# Nanobody design against an Lrp/AsnC family transcriptional regulator

Target, the Lrp/AsnC family transcriptional regulator from Tateyamaria sp.: MSTCVFIQIRCRPGTTYKVAEEITLREIHSELYSTSGAYDLLMKLYVPADQDVGKFINEHLLDIDGIERSMTTMTFKVF

Starting nanobody (numbered sequentially, like the target): QVQLVESGGGLVQAGGSLRLSCAASGSNFIIELMGWYRQAPGKQRELVAVIYSSGRIKYADSVEGRSTISSDNAKNTVYLQLSSLKPEDTAVYYCNANGRDGPLSLEVYRYWGQGTQVTVSS

Predicted starting complex, target first:
Amino acid sequence: MSTCVFIQIRCRPGTTYKVAEEITLREIHSELYSTSGAYDLLMKLYVPADQDVGKFINEHLLDIDGIERSMTTMTFKVF
Amino acid sequence: QVQLVESGGGLVQAGGSLRLSCAASGSNFIIELMGWYRQAPGKQRELVAVIYSSGRIKYADSVEGRSTISSDNAKNTVYLQLSSLKPEDTAVYYCNANGRDGPLSLEVYRYWGQGTQVTVSS
């Protein structure tokens, strides 16, 4: 059983494609989109239910140099 | 808000060592990671080492075996010990902290220091 999580990512100007490439190389996402608005990328990922979601994201995502801020949305139920 | 104060940079001969320090200050800020990145002239900024709030550590391949990152949690300070320095280690070293404005905040922000120059002469 896994927890579905969405993460909106704001990138340093000019780095969005580099950040997306790095996320892809790490193979942590289910889906990754470029978006308009206050954030540059929207990522969908699954975290194993026996793992801390915050720790997983911190250790697999947050060291990527182009990321300036991120917003995590937890989900509870799929309809 | 977090403020980062770096120290320890300078000029050193090849084969030498340096210890960089970075102290984070601010109230109601939950640090998720602290670390060091570097940027040589004409190059992209690259990760050197990070330490996560869990205590897990990650090193770039280029410095593994020649660097040690550590933290003093009582002082919100991270240290980077560099040894066996080479001219290609010459760069501006930036301290970084990522964190949240409290335990319930869902948004993580990245903060940077102003950088400290490390110059390794042959």

All structures and binding effects here were predicted by computation, not measured in the laboratory.

## CDR1, CDR2 and the CDR3 strand

In step 1, L33R+Y52F+S54P was predicted to impair binding severely relative to the starting design. Binder Leu33 had rested on target Leu62, while the hydroxyls of binder Tyr52 and Ser54 could hydrogen-bond with target Glu59 and Asp63. The mutations removed both hydroxyls and put a charge beside a hydrophobic residue. No reliable pose emerged, leaving the cause uncertain.

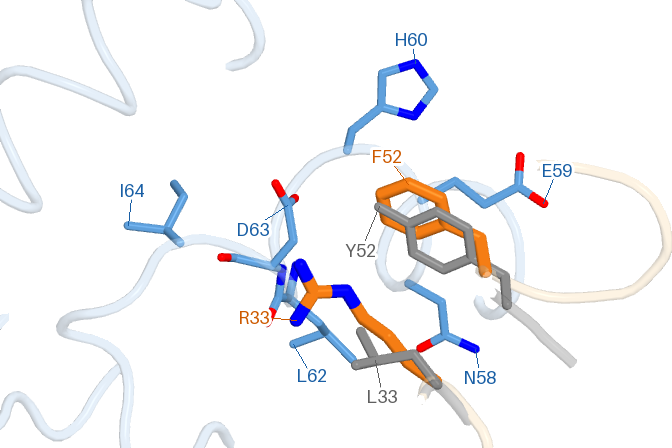
Y52F and L33R laid onto the earlier pose near target Asn58, Glu59, Leu62 and Asp63, with old side chains gray, new ones orange and target residues blue. In every panel, a dashed line is a polar contact in that particular model; the text goes by what most predictions agree on, which may be fewer bonds.

Step 2, G102T+V108T+Y109I, ranked better and became the incumbent. Binder Thr108 kept valine's contact with target Leu62 and its backbone pairing with target Ser70, adding hydrogen bonds to that serine. Binder Ile109 lay against target Arg69 as tyrosine had, and position 102 still made no steady contact. Binder Arg100 also gained a hydrogen bond to target Asn58. No single mutation could be credited.

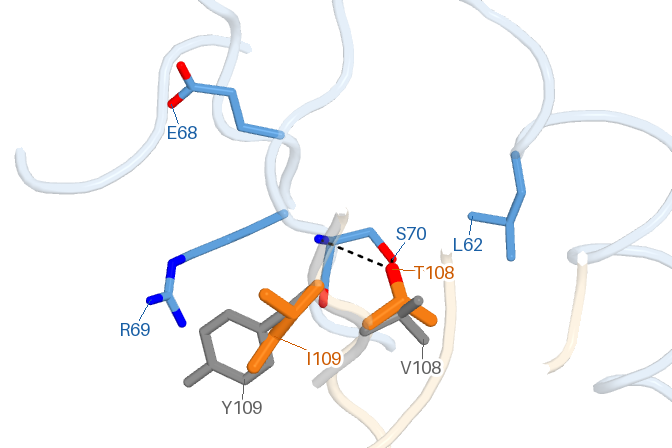
V108T and Y109I beside target Leu62, Glu68, Arg69 and Ser70.

For step 3, R56I+L106A+T108Y, the predicted effect was strongly negative. Binder Ile56 still touched target Glu59, and binder Ala106 still paired with the backbone of target Thr72. Binder Tyr108 reached target Ile57 but gave up threonine's extra bonds to target Ser70. CDR2 lost hydrogen bonds to target Glu59 and Asp63, perhaps because the ring shifted the binder.

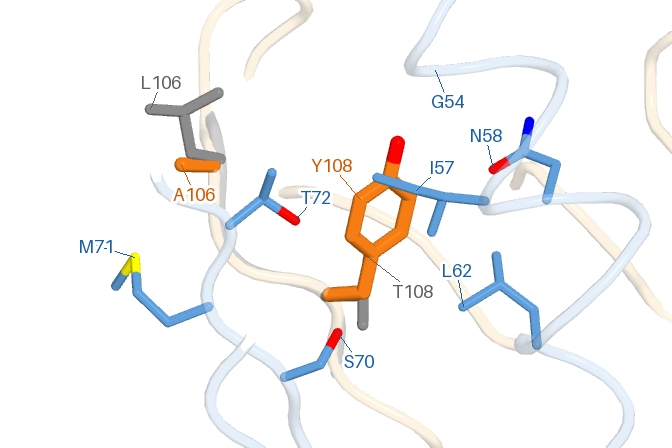
T108Y and L106A with target Ile57, Leu62, Ser70 and Thr72.

## Around target Leu62 and Asp63

L33W+V50R, in step 4, ranked far worse than the incumbent. Binder Arg50 formed a salt bridge with target Asp63, while binder Trp33 exchanged contact with target Leu62 for Asn58. However, the framework lost the bond from Tyr37 to the target Asp63 backbone and the salt bridge from Arg45 to target Asp65. The larger side chains may have displaced these existing contacts.

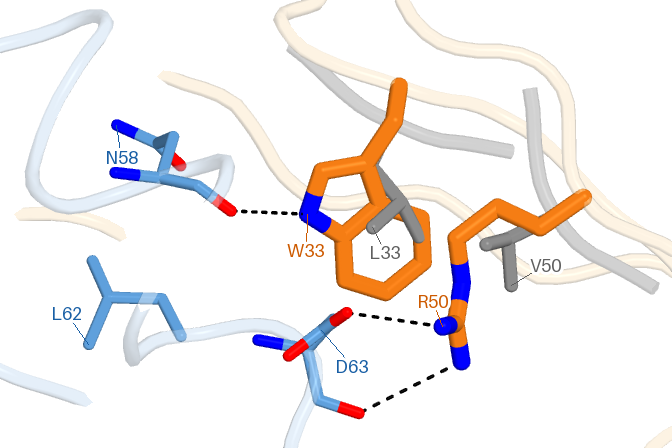
L33W and V50R facing target Asn58, Leu62 and Asp63.

Step 5 tested T108L alone and was predicted to weaken binding sharply. No dependable pose was found. Leucine is longer than threonine or valine and lacks their strand-favoring beta branch, so it may have fitted poorly between target Leu62 and Ser70.

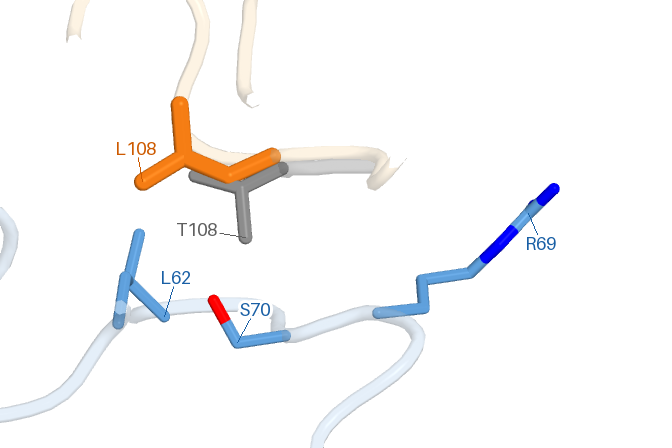
T108L near target Leu62, Arg69 and Ser70.

In step 6, Y52L+T108V+I109F was far inferior by the score, again without a trustworthy pose. Valine at binder position 108 and an aromatic at 109 had both been accommodated in the starting design. Suspicion therefore fell on the loss of binder Tyr52, whose ring lay on target Asn58 and Glu59 and whose hydroxyl bonded to Asp63.

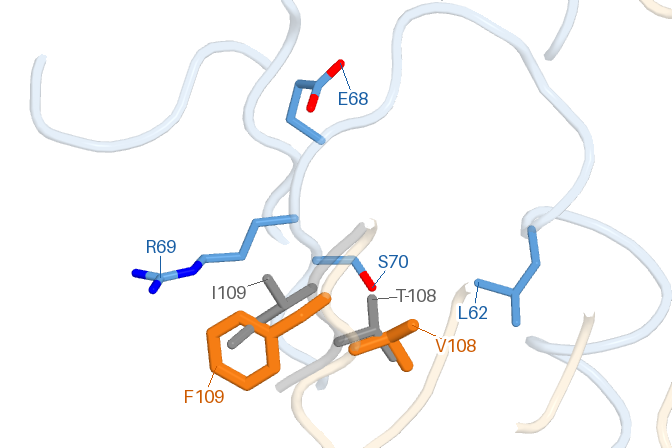
T108V and I109F alongside target Leu62, Glu68, Arg69 and Ser70.

Step 7, V50T+R56G, had a large negative predicted effect. Binder Thr50 only grazed target Asp63, and binder Gly56 had no side chain to lay against target Glu59. Binder Leu33 and Leu47 also lost contact with that aspartate, suggesting a general loosening around it.

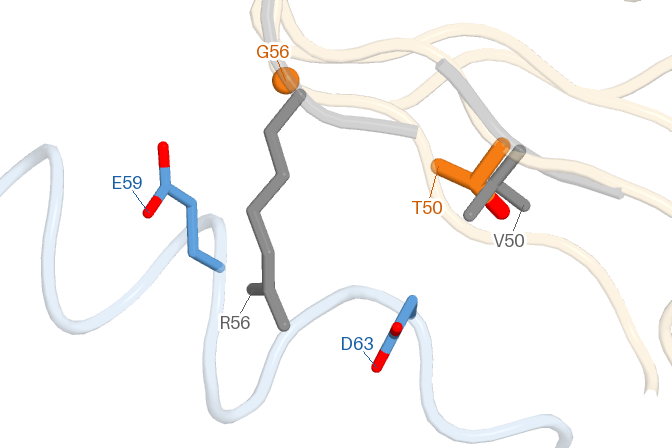
V50T and R56G opposite target Glu59 and Asp63.

V50P+T108Y ranked much worse in step 8. Binder Pro50 lost valine's contact with target Asp63 and, lacking a backbone NH, may have distorted its own strand. Binder Tyr108 again reached target Ile57, and binder Ser54 again lost its hydrogen bond to target Glu59.

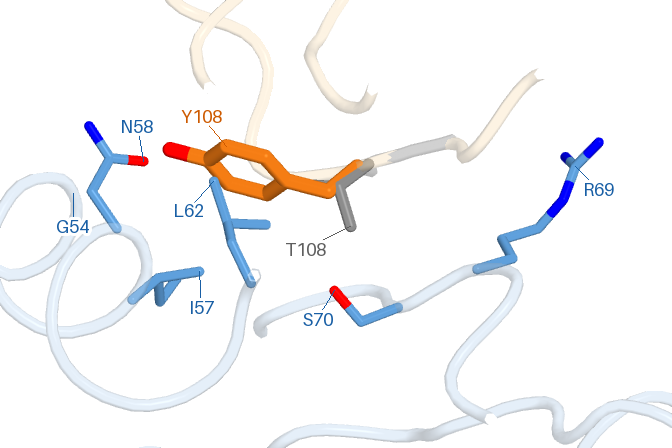
T108Y among target Ile57, Asn58, Leu62 and Ser70.

Step 9, S54A+R56T+R110Y, was predicted to impair binding greatly. Both CDR2 positions lost hold of target Glu59. Binder Arg110 had donated hydrogen bonds to the backbone of target Leu62, Ile64 and Ile67, a job suited to its guanidinium group. Tyrosine packed in the same area and kept the backbone pairing with target Glu68, but reproduced none of those side-chain bonds.

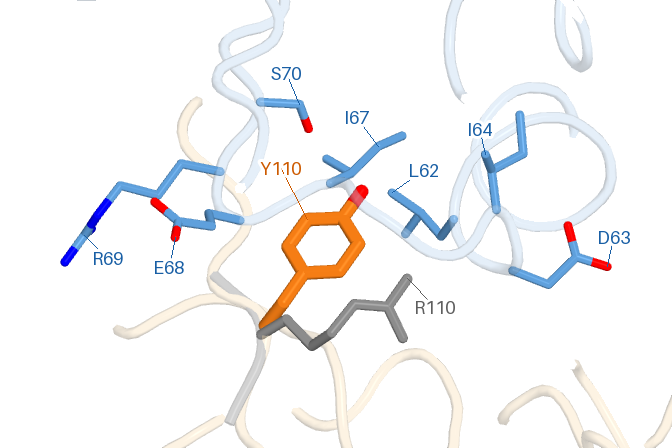
R110Y against target Leu62, Ile64, Ile67, Glu68 and Arg69.

## Binder position 56 and the CDR3 loop

In step 10, R56K+N98I ranked worse. Binder Lys56 added a salt bridge to target Glu59, and binder Ile98 touched target Leu62 as asparagine had. Elsewhere, binder Leu47 and Val50 drew away from target Asp63, and binder Arg100 lost its bond to target Asn58. These losses may have outweighed the new charge pair.

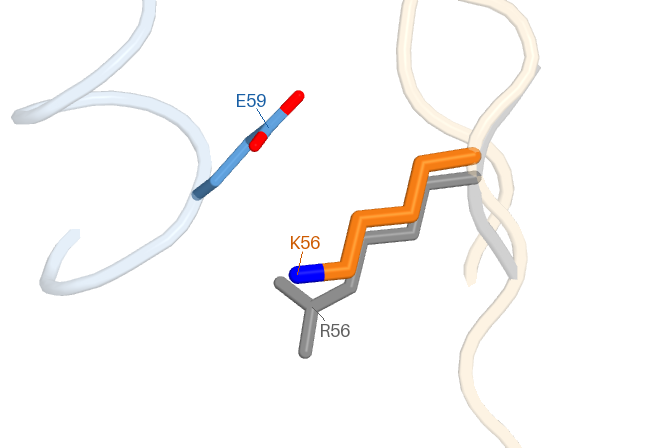
R56K next to target Glu59.

Step 11, R56K+L106P, was predicted to strengthen binding and became the incumbent. Binder Lys56 lay against target Glu59, this time without a salt bridge. Binder Pro106 retained the backbone bond to target Thr72 and added packing on Met71, possibly also stiffening CDR3. Since lysine appeared here too, N98I became the likelier liability in step 10.

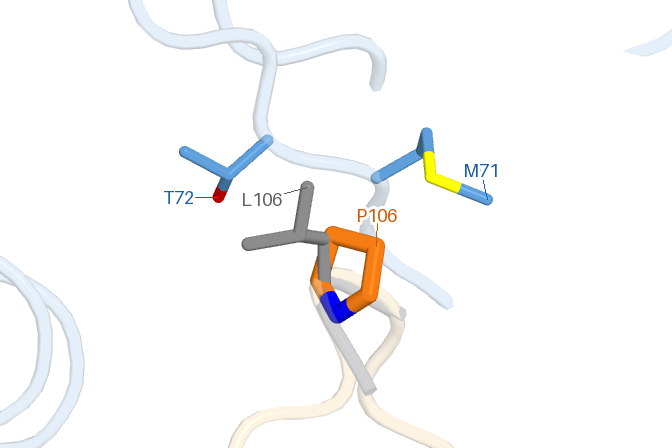
L106P beside target Met71 and Thr72.

The predicted effect of L104N, in step 12, was positive, and it was carried forward. Neither residue at this CDR3 position touched the target steadily. Binder Gln44 gained a hydrogen bond to target Lys18, while binder Tyr52 lost one to the target Glu59 backbone. The contacts did not explain the gain, though asparagine may suit an exposed turn better.

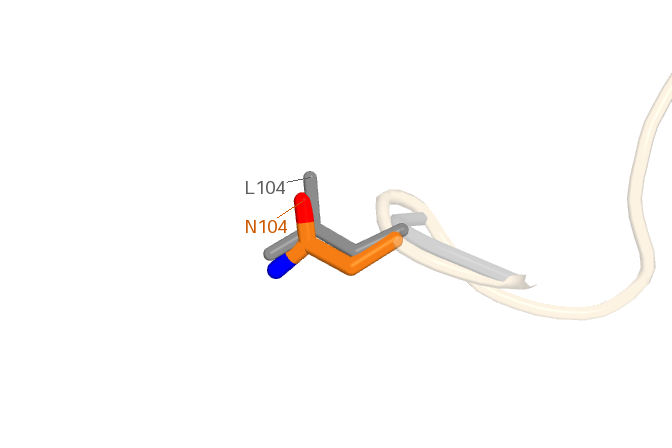
L104N, with no target residue close enough to be drawn.

Step 13, the reversion K56R, ranked about level with the incumbent, so lysine stayed. Binder Arg56 hydrogen-bonded to the backbone of target Glu59 instead of packing on it. Either long, positive side chain seemed acceptable, which pointed to L106P as the source of the gain in step 11.

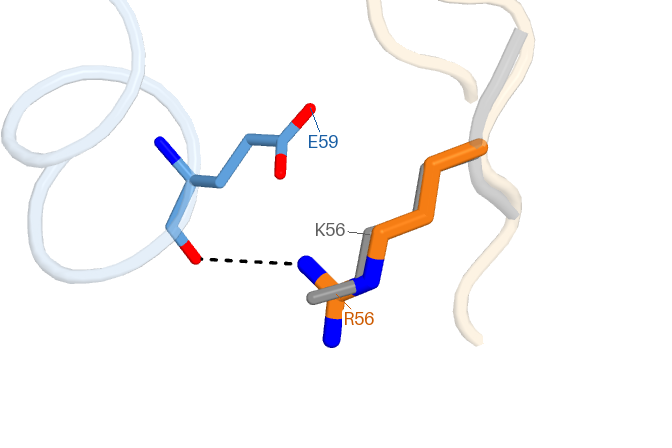
K56R near target Glu59.

G99T+T108V, in step 14, left predicted binding essentially unchanged and was not kept. Binder position 99 made no steady contact either way. Binder Val108 lost the hydroxyl's bonds but preserved packing on target Leu62 and backbone pairing with target Ser70. A small, beta-branched shape therefore seemed to matter more than the hydroxyl.

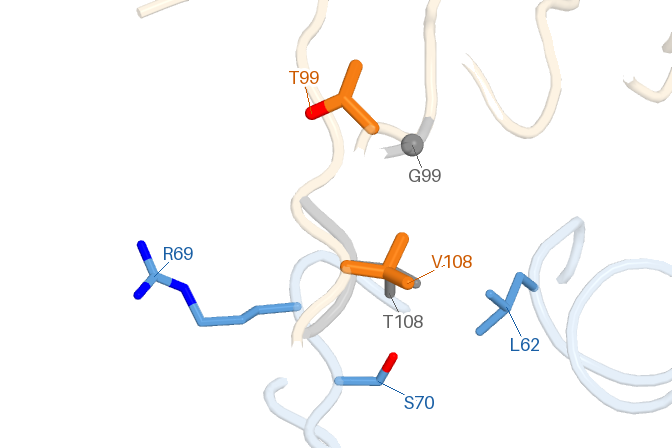
T108V and G99T, with target Leu62, Arg69 and Ser70.

In step 15, R100Q was predicted to weaken binding. Binder Arg100 had hydrogen-bonded to Asn58 on a target helix, and the shorter, neutral glutamine made no lasting contact. Bonds from binder Thr108 to the target Ser70 backbone and from binder Trp112 to target Glu68 also disappeared. Arginine's reach probably helped to seat the loop.

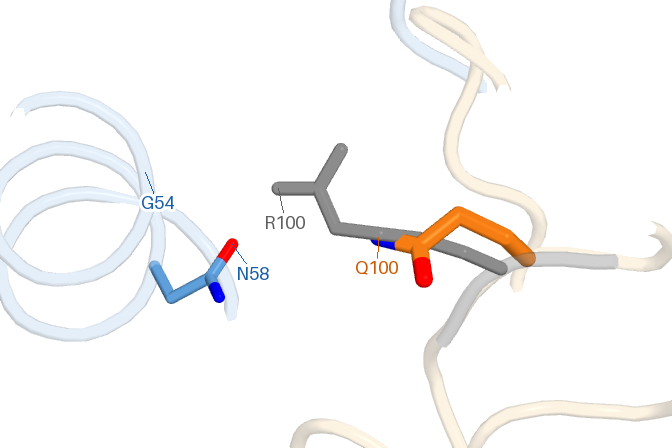
R100Q near target Gly54 and Asn58.

## Contacts with target Glu59, Leu62 and Ser70

Step 16, Y52K+P106Y+T108S, ranked far below the incumbent. Binder Lys52 formed salt bridges with target Glu59 and Asp63 but lost the ring's packing on target Asn58 and Glu59. Binder Tyr106 moved from target Met71 to Thr72 and Met74, and binder Ser108 kept only its backbone pairing, no longer touching target Leu62. The added charge pairs apparently could not compensate.

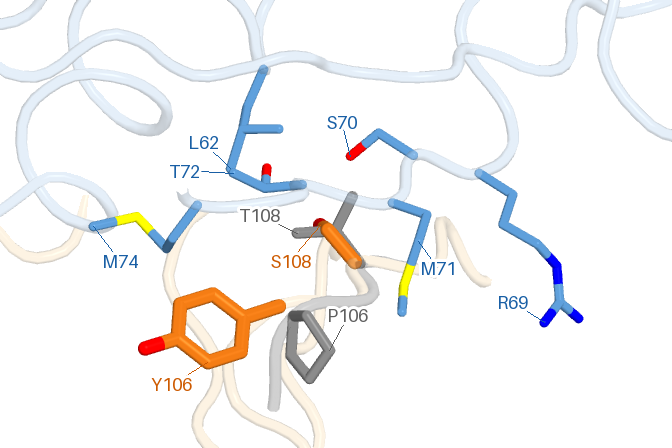
T108S and P106Y along target Leu62, Ser70, Met71, Thr72 and Met74.

K56H+T108Y was inferior by the score in step 17. Binder His56 lost contact with target Glu59. Binder Tyr108 touched target Ile57 and hydrogen-bonded to Asn58, but binder Arg100 lost its own bond to that asparagine. As in each earlier Tyr108 variant, binder Ser54 let go of target Glu59, consistent with the ring disturbing the fit.

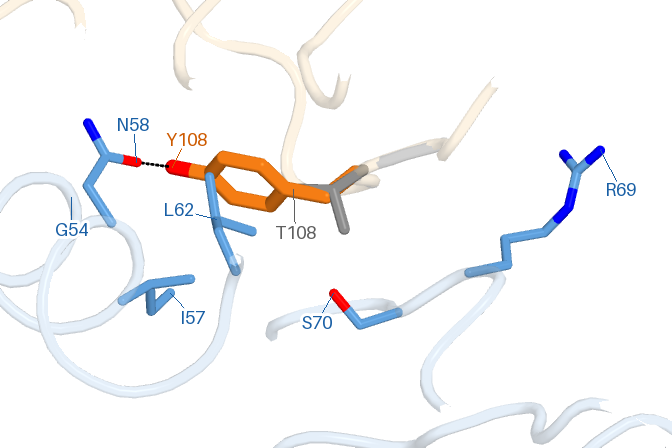
T108Y with target Ile57, Asn58, Leu62 and Ser70.

In step 18, L33F+I109V made no clear difference to predicted binding, and the incumbent stayed. Binder Phe33 covered target Leu62 and Asp63 as leucine had, and binder Val109 still rested on target Arg69. Both positions seemed to allow some variation in hydrophobic size.

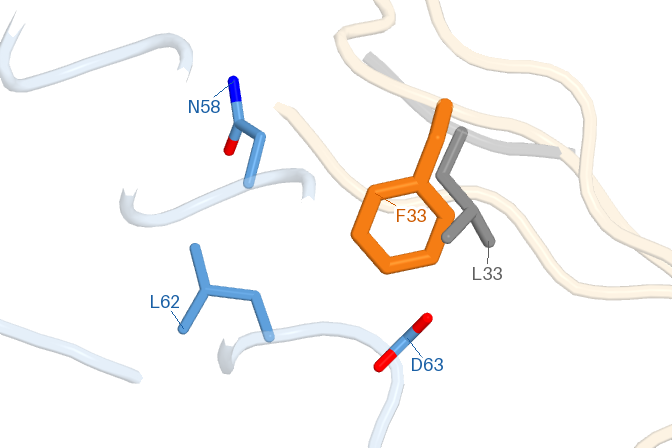
L33F facing target Asn58, Leu62 and Asp63.

## The whole interface

The best design, from step 12, carried R56K+G102T+L104N+L106P+V108T+Y109I. It ranked far better than the start, and its interface was predicted with confidence.

Final sequence: QVQLVESGGGLVQAGGSLRLSCAASGSNFIIELMGWYRQAPGKQRELVAVIYSSGKIKYADSVEGRSTISSDNAKNTVYLQLSSLKPEDTAVYYCNANGRDTPNSPETIRYWGQGTQVTVSS

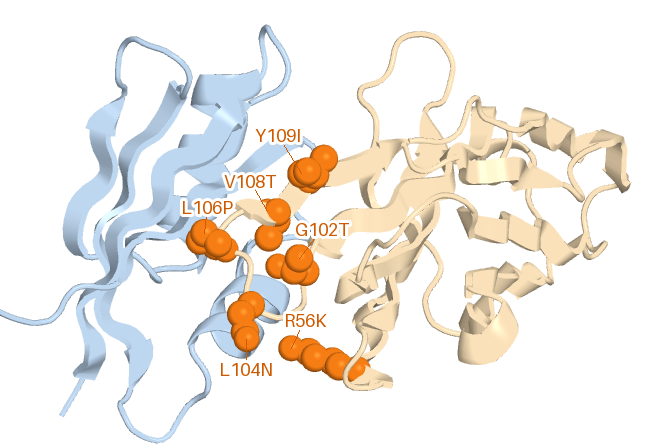
The final complex, with the target pale blue, the binder pale orange and side chains that differ from the start as orange spheres.

The predictions favored a CDR3 paired backbone to backbone with target Glu68, Ser70 and Thr72. Along this binder strand, they preferred proline at 106 against target Met71, threonine or valine at 108 against target Leu62, and a hydrophobic residue at 109 over target Arg69. The best design also retained binder Arg110, which bonded to the backbone of the target loop.

Around target Asn58, Glu59 and Asp63, the favored binder had Tyr52, Ser54, lysine or arginine at 56, Arg100, and leucine or phenylalanine at 33. Its unmutated Tyr37, Arg45 and Lys58 supplied polar contacts to target Asp63 and Asp65. Away from the contact surface, asparagine was preferred to leucine at binder position 104.

The predictions argued most directly against leucine at binder position 108 and glutamine at 100. Tyrosine at 108 and replacements of binder Val50, Tyr52, Ser54 or Arg110 also fared poorly, though only in combinations. New salt bridges to the target's acidic residues were not enough when existing packing and hydrogen bonds were lost.